Side-chain swaps in a minibinder for a Sphingomonas head-tail adaptor protein

The target is the head-tail adaptor protein of Sphingomonas sp. Leaf67, or possibly one domain of it: MDPFAMAIDAQYRAPGSVAADYWAGGGTLPPVPVRIIRSRPDRIERFAGFQIDVRTETFEVRRSEVAQPVIGDLIAVGDERFEVLIEPQIDVEGLSWIMLAEPRA

The starting design is a 73-residue minibinder: SEPPTEKDLKRFRRRLKELRKEFKKYKKKHSGRPVIYINLLLALAQRILNRPKKYSKKEAQDLLDYIEELLKQ

This is the structural model for those sequences.
């Protein structure tokens, strides 16, 4: 078993991950349950002493759960809805996608 | 949350171009998630500047300031 894959999978079992529903195909396919890691770049934002008005969030999802994320995909976390805005980028190890998404109603 | 003027957009586009040049230098010294993240933010900045009716002057300014700060690390 690949130790990087084991480390990534452990991260998605940790309390920092959350359950979500994911609509692939530019948001057109039926939703599937996934685990995501959700973060904002707020550490540096607070450090710089100002608030960023752009309300994008960073989402990470394993490639094993979403093979080819694209712009327009939708993510639901509880009552919150997000749309992927920027072409997702694969992590260096090739195991997780990193995405920026904007809130939607 | 005032929209950017045409003069603001011209200034921001020039600034984004300079930040992309700094990012090329940054990539020579860094790898991994920070590089991926800054690349995503640069793409977001371009998107914002292409949609001046959707995003405010402050949103554009703040994002460009943030990218610049990340590149200084």
């Amino acid at each position: 078993m690949d130790p990087f894959a084991m480390a990534i999978d452990a991260q998605y079992r940790a309390p920092g991950s959350v359950a979500a529903d994911y609509w692939a195909g530019g948001g057109t396919l039926p939703p599937v349950p996934v685990r995501i890691i959700r973060s904002r770049p707020d550490r540096i934002e607070r450090f710089a002493g100002f608030q960023i008005d752009v309300r994008t969030e960073t989402f990470e999802v394993r490639r094993s759960e979403v093979a080819q994320p694209v712009i327009g995909d939708l993510i639901a976390v509880g009552d919150e809805r997000f749309e992927v805005l920027i072409e997702p980028q694969i992590d260096v190890e090739g195991l997780s996608w990193i995405m920026l998404a904007e809130p939607r109603a | 949350s005032e929209p950017p003027t045409e003069k603001d957009l011209k200034r921001f586009r020039r600034r984004l171009k300079e930040l992309r040049k700094e990012f090329k230098k940054y990539k020579k010294k860094h790898s991994g998630r920070p590089v991926i993240y800054i690349n995503l933010l640069l793409a977001l900045a371009q998107r914002i500047l292409n949609r001046p009716k959707k995003y405010s002057k402050k949103e554009a300014q703040d994002l460009l300031d943030y990218i610049e700060e990340l590149l200084k690390q």

The site combines target strands carrying Glu60, Ile98, Leu100 and Glu102 with two loop stretches, Gln51 to Thr56 and Leu85 to Val92. It offers hydrophobic side chains interspersed with mostly acidic charges. The binder meets it with helix 2, helix 3 and the loop between them. All structures and binding outcomes here come from computation rather than measurement. Each round makes one or more swaps in the reference, the best binder so far, which is initially the starting design.

Round 1. L40N replaces a helix 2 leucine that rests against the target's Ile86, Gln89, Ile98 and Leu100. The variant is predicted to bind much more weakly and is dropped. No reliable bound structure emerges, but a polar amide probably suits this largely hydrophobic patch poorly, since burying it means giving up hydrogen bonds to water.

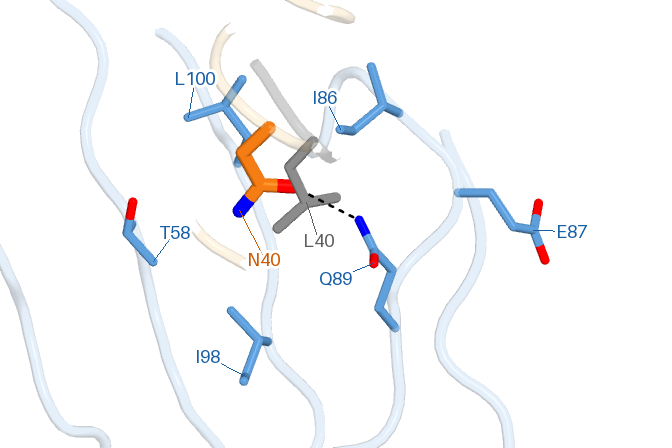
L40N is shown with the old side chain in gray, the new one in orange, and target residues including Ile86, Gln89, Ile98 and Leu100 in blue. Each close-up shows one of several predicted models, with close polar atoms joined by dashes; the text goes by what most predictions agree on, which may be fewer bonds.

Round 2. L44T+E59I changes a helix 2 leucine touching target Thr56, Ile86 and Leu100, and a helix 3 glutamate touching target Asp53 and Val54. Predicted binding is much weaker, so the reference stands. The variant's placement is uncertain. The smaller, more polar threonine may cover the hydrophobic patch less well, though either swap could be responsible.

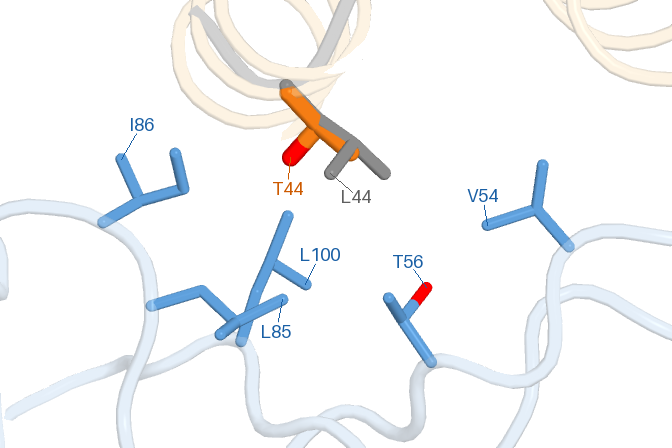
L44T is overlaid on the earlier design's pose, near target Thr56, Ile86 and Leu100.

Round 3. D62W+Y66M alters helix 3. Binder Asp62 touches target Ile52 and lies near the like charge of target Asp53. Binder Tyr66 contacts target Pro41, Ile44 and Ile52 and hydrogen-bonds to that proline's backbone. The pair is predicted to bind more weakly and is set aside. Tryptophan keeps the Ile52 contact, whereas methionine finds no lasting partner, which suggests that losing the tyrosine's contacts contributes.

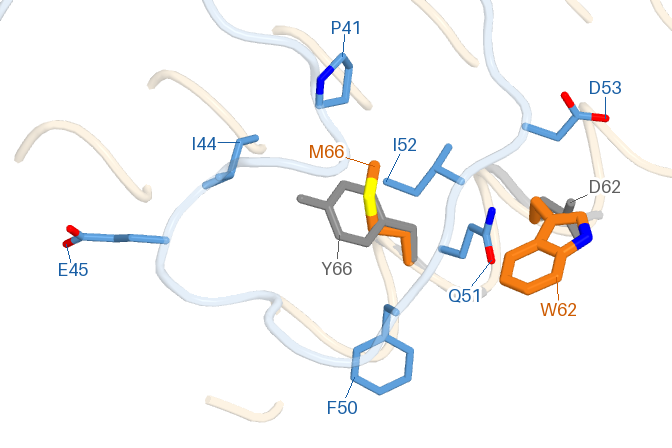
D62W+Y66M appears with target Pro41, Ile44, Ile52 and Asp53.

Round 4. Y55F removes the hydroxyl from the binder's loop tyrosine, which hydrogen-bonds to target Glu102. This design is predicted to bind far more weakly and is discarded. Its contacts cannot be assigned with confidence, but so small a chemical change points to the hydrogen bond as an important anchor.

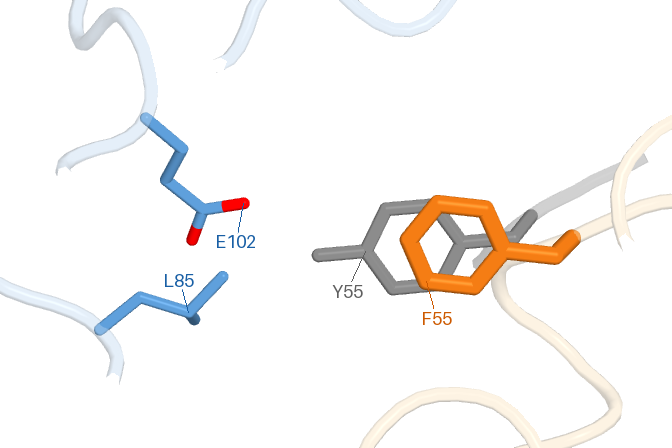
Y55F is drawn beside target Leu85 and Glu102.

Round 5. Y37T+K54I+E59Y replaces a helix 2 tyrosine lying on target Pro41, a loop lysine salt-bridged to target Glu102 near target Arg104, and the glutamate beside target Asp53 and Val54. Much weaker binding is predicted, and none is kept. With no dependable structure, the lysine's missing charge is only one possible cause.

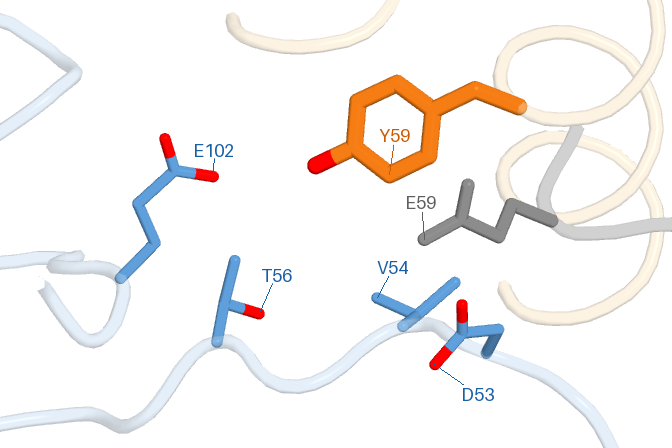
E59Y is shown among target Asp53, Val54, Thr56 and Glu102.

Round 6. Y37D+L49I changes the same tyrosine on target Pro41, along with a helix 2 leucine that has no stable target contact. The variant is predicted to bind more tightly and becomes the reference. The aspartate only grazes target Ile98 and the isoleucine stays off the interface, while binder Arg33 gains contact with Ile98. A shift in how helix 2 sits may help, but neither swap can be credited alone.

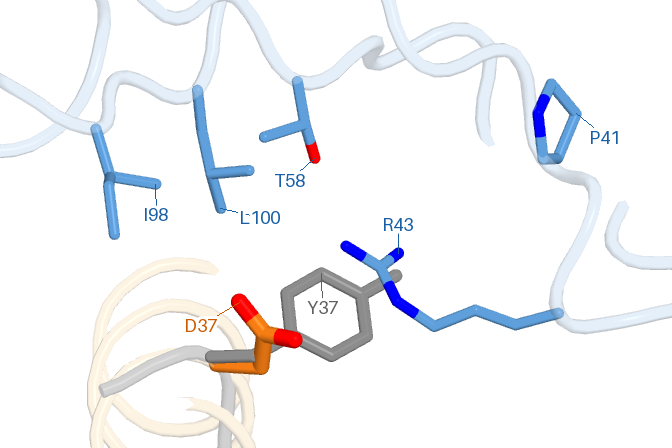
Y37D appears with target Pro41, Arg43 and Ile98.

Round 7. Y55H puts histidine in place of the loop tyrosine bonded to target Glu102. Predicted binding weakens sharply, leaving the reference unchanged. Histidine makes no persistent contact, and the salt bridge from binder Lys54 to Glu102 also disappears. The shorter side chain probably cannot reach the carboxylate, and the two loop contacts may depend on each other.

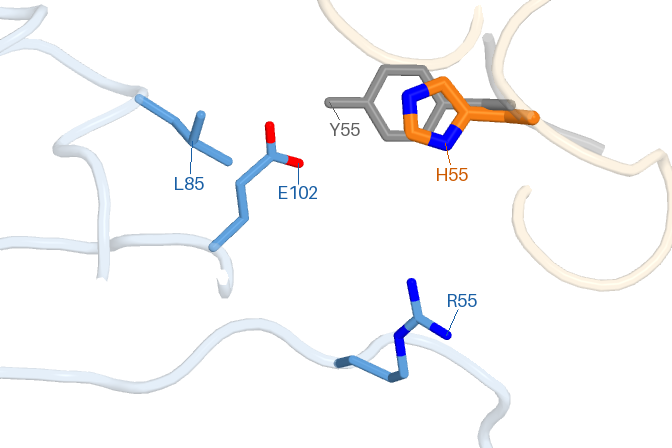
Y55H is drawn with target Arg55, Leu85 and Glu102.

Round 8. R47F+Y66I+Q73N replaces a helix 2 arginine lying on target Leu85 and Ile86, the helix 3 tyrosine now against target Phe47 and Ile52, and the terminal glutamine, also against target Phe47. The combination is predicted to bind much more weakly and is dropped. It yields no trustworthy bound arrangement, so contacts cannot show which swap matters.

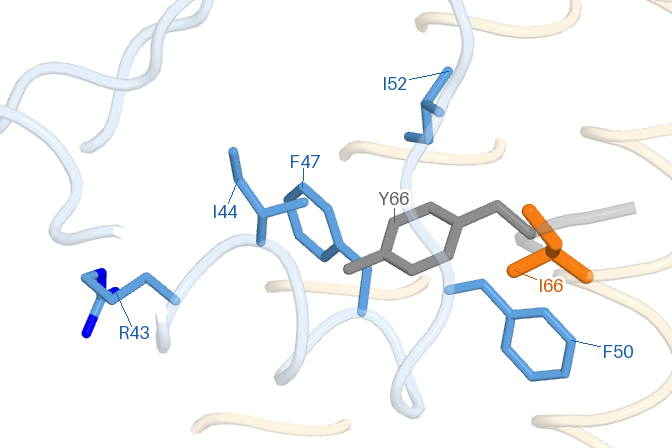
Y66I is shown near target Ile44, Phe47, Phe50 and Ile52.

Round 9. R47Y changes only the arginine on target Leu85 and Ile86. Tighter binding is predicted, and this design becomes the reference. Tyrosine touches the same pair, and its ring plausibly suits their aliphatic side chains better than a flexible, charged arginine does. Elsewhere, binder Tyr55 gains contact with target Arg55, while binder Leu40 loses target Ile86.

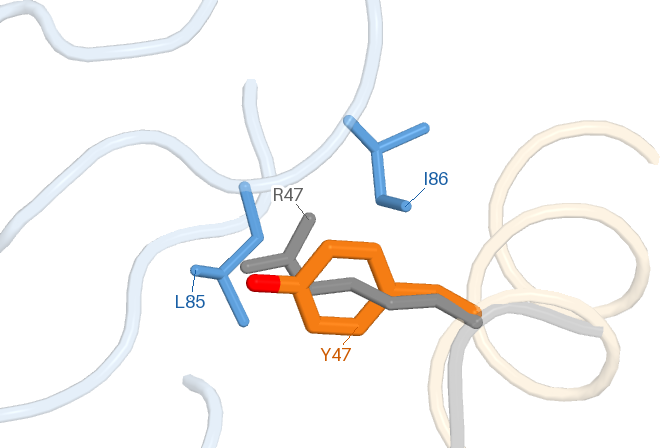
R47Y appears beside target Leu85 and Ile86.

Round 10. A43S+Y66S+E69L alters a helix 2 alanine on target Ile86, the tyrosine on target Ile52, and a helix 3 glutamate currently without a regular partner. The variant is predicted to bind more weakly and is not retained. Binder Ser43 still meets Ile86, Ser66 merely brushes target Ala48 and Phe50, and the leucine stays free. Binder Lys58 gains a salt bridge to target Asp53, but such gains may not offset the lost aromatic packing.

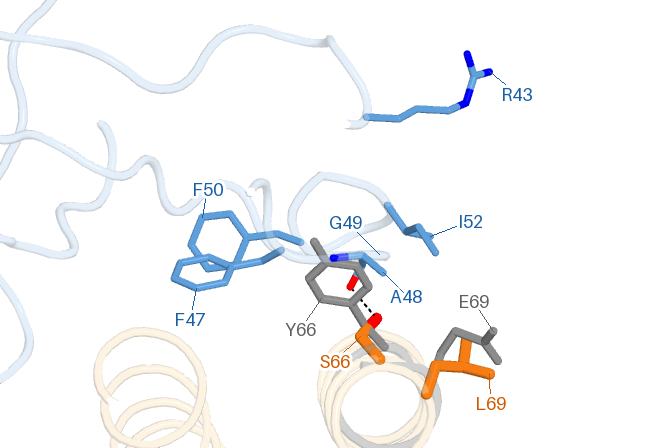
Y66S+E69L is drawn with target Phe47, Ala48, Phe50 and Ile52.

Round 11. Y66R alone exchanges the tyrosine on target Ile52. The prediction is for weaker binding, so tyrosine stays. Arginine lies against target Phe47 instead, binder Tyr55 loses target Arg55, and binder Asp62 approaches the like-charged target Asp53. An aromatic ring on Ile52 seems to seat helix 3 better than a long, charged chain.

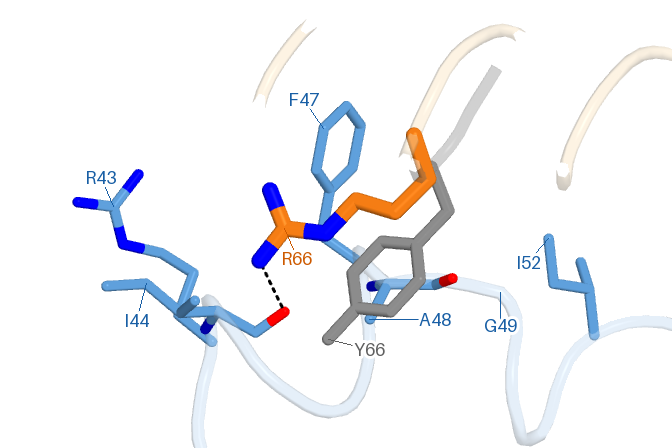
Y66R is shown among target Arg43, Phe47 and Ile52.

Round 12. Y47F+Y55N changes two binder tyrosines, the first on target Leu85 and Ile86, the second against target Arg55 and hydrogen-bonded to target Glu102. This pair is predicted to bind far more weakly and is discarded. The complex is too uncertain to interpret, although rounds 4 and 7 make loss of the loop tyrosine the likelier cause.

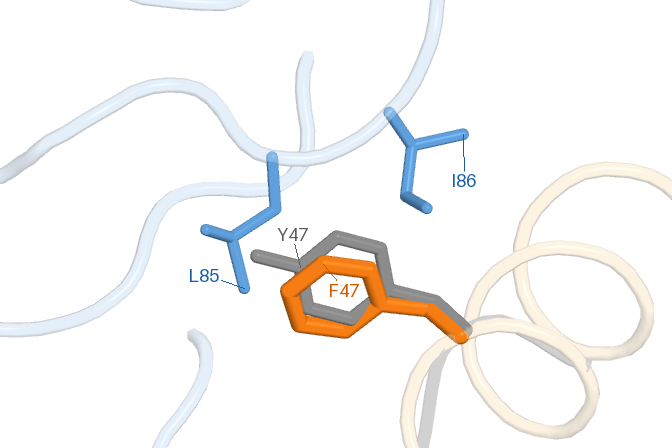
Y47F is superimposed on the earlier design's pose, beside target Leu85 and Ile86.

Round 13. S56D+E59N+Y66G replaces a loop serine skimming target Asp53, a glutamate that touches Asp53 and forms a salt bridge with target Arg55, and the tyrosine on target Ile52. Binding is predicted to weaken, and the reference holds. Aspartate finds no steady partner, asparagine only grazes target Asp53 and Val54, and glycine scarcely reaches target Phe47. The lost bridge, the lost ring and glycine's tendency to loosen helices could all contribute.

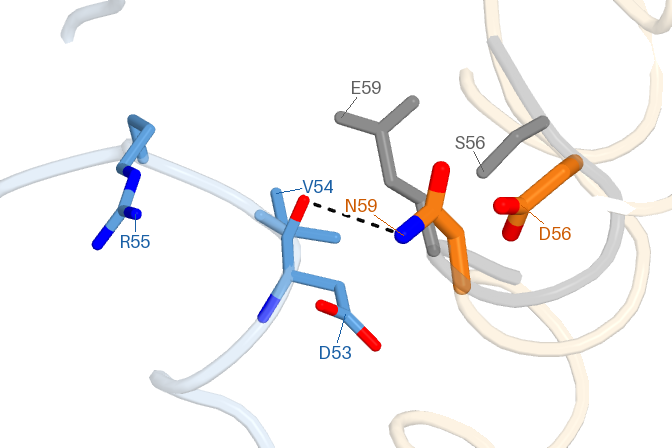
S56D+E59N appears with target Asp53, Val54 and Arg55.

Round 14. L40M+K54R+E69L changes the leucine on target Gln89, Ile98 and Leu100, the lysine bonded to target Glu102 and the backbone of target Arg55, and the unpartnered helix 3 glutamate. Predicted to bind more tightly, this variant becomes the reference. Methionine keeps the leucine's contacts and adds target Met99, arginine keeps the salt bridge but not the backbone bond, and binder Leu69 remains free. Binder Arg33 gains packing against target Asp91, while binder Ile36 loses target Ile98. Methionine's longer nonpolar reach may help, though its effect is not isolated.

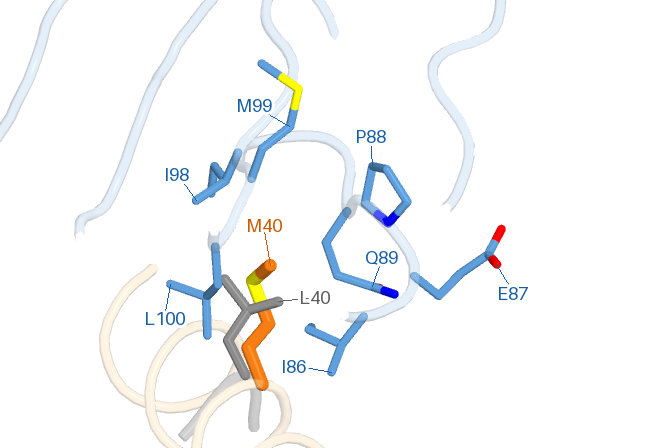
L40M is drawn with target Gln89, Ile98, Met99 and Leu100.

Round 15. N39T+Y66S alters a helix 2 asparagine that now lacks a stable contact, and the tyrosine on target Ile52. The design is predicted to bind more weakly and is dropped. Threonine brushes target Gln89, and serine has no lasting partner. Binder Glu59 loses its bridge to target Arg55 and binder Asp62 leaves Ile52, suggesting a looser fit along helix 3.

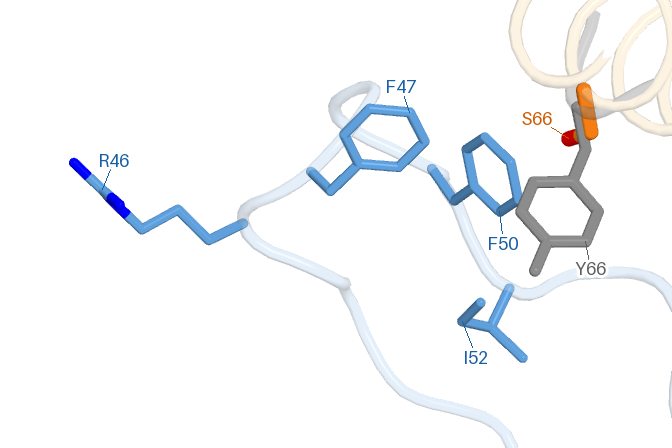
Y66S is shown near target Phe47, Phe50 and Ile52.

Round 16. N50D+L64F+Y66S changes two residues without steady target contacts, in helices 2 and 3, and again the tyrosine on target Ile52. Predicted binding is weaker, so the reference remains. Neither aspartate nor phenylalanine engages the target, and serine hardly reaches Ile52. Binder Lys58 and Asp62 both lose target Asp53. The missing ring is again a plausible cause, though the other swaps may contribute.

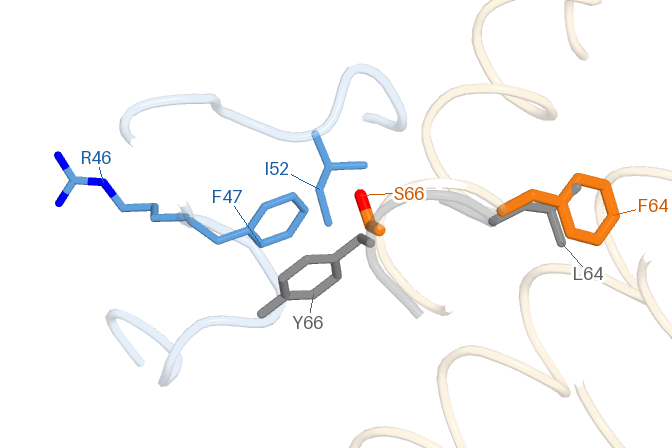
L64F+Y66S appears with target Arg46, Phe47 and Ile52.

The best design is the reference from round 14, carrying Y37D+L40M+R47Y+L49I+K54R+E69L. Its interface is modelled with confidence, and it is predicted to bind much more tightly than the starting design.

Its sequence is: SEPPTEKDLKRFRRRLKELRKEFKKYKKKHSGRPVIDINMLLALAQYIINRPKRYSKKEAQDLLDYIELLLKQ

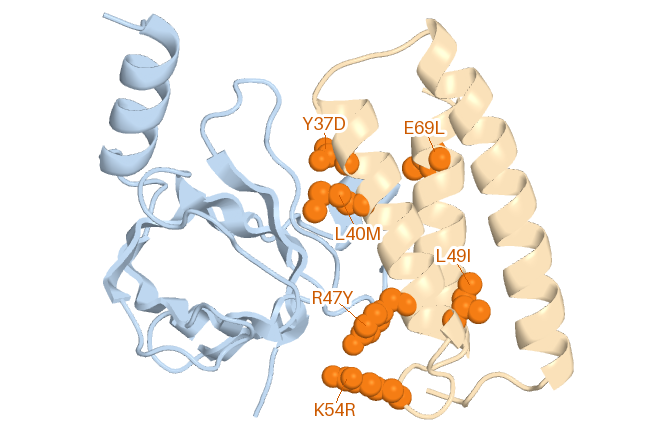
The whole final complex is shown with the target in pale blue, the binder in pale orange, and side chains that differ from the start as orange spheres.

The predictions favor a largely nonpolar face on binder helix 2: Met40 on target Ile98, Met99 and Leu100, Ala43 on target Ile86, Leu44 on target Thr56 and Leu100, and Tyr47 over target Leu85 and Ile86. Alongside these, binder Ile36 meets target Gln89 and Asp91, and binder Arg33 pairs with target Glu60 and Asp91. In the binder's loop, they favor a positive residue at 54 and tyrosine at 55, both holding target Glu102. On helix 3, the favored design keeps Tyr66 and Asp62 against target Ile52, Lys58 against target Asp53, and Glu59 paired with target Arg55.

The clearest predicted liabilities are a polar amide at binder position 40 and replacement of binder Tyr55, even by another aromatic residue. Every variant lacking binder Tyr66 is also predicted to bind more weakly, although only Y66R tests that position alone. Of the retained swaps, only R47Y is shown to improve predicted binding by itself, and the others are supported as groups.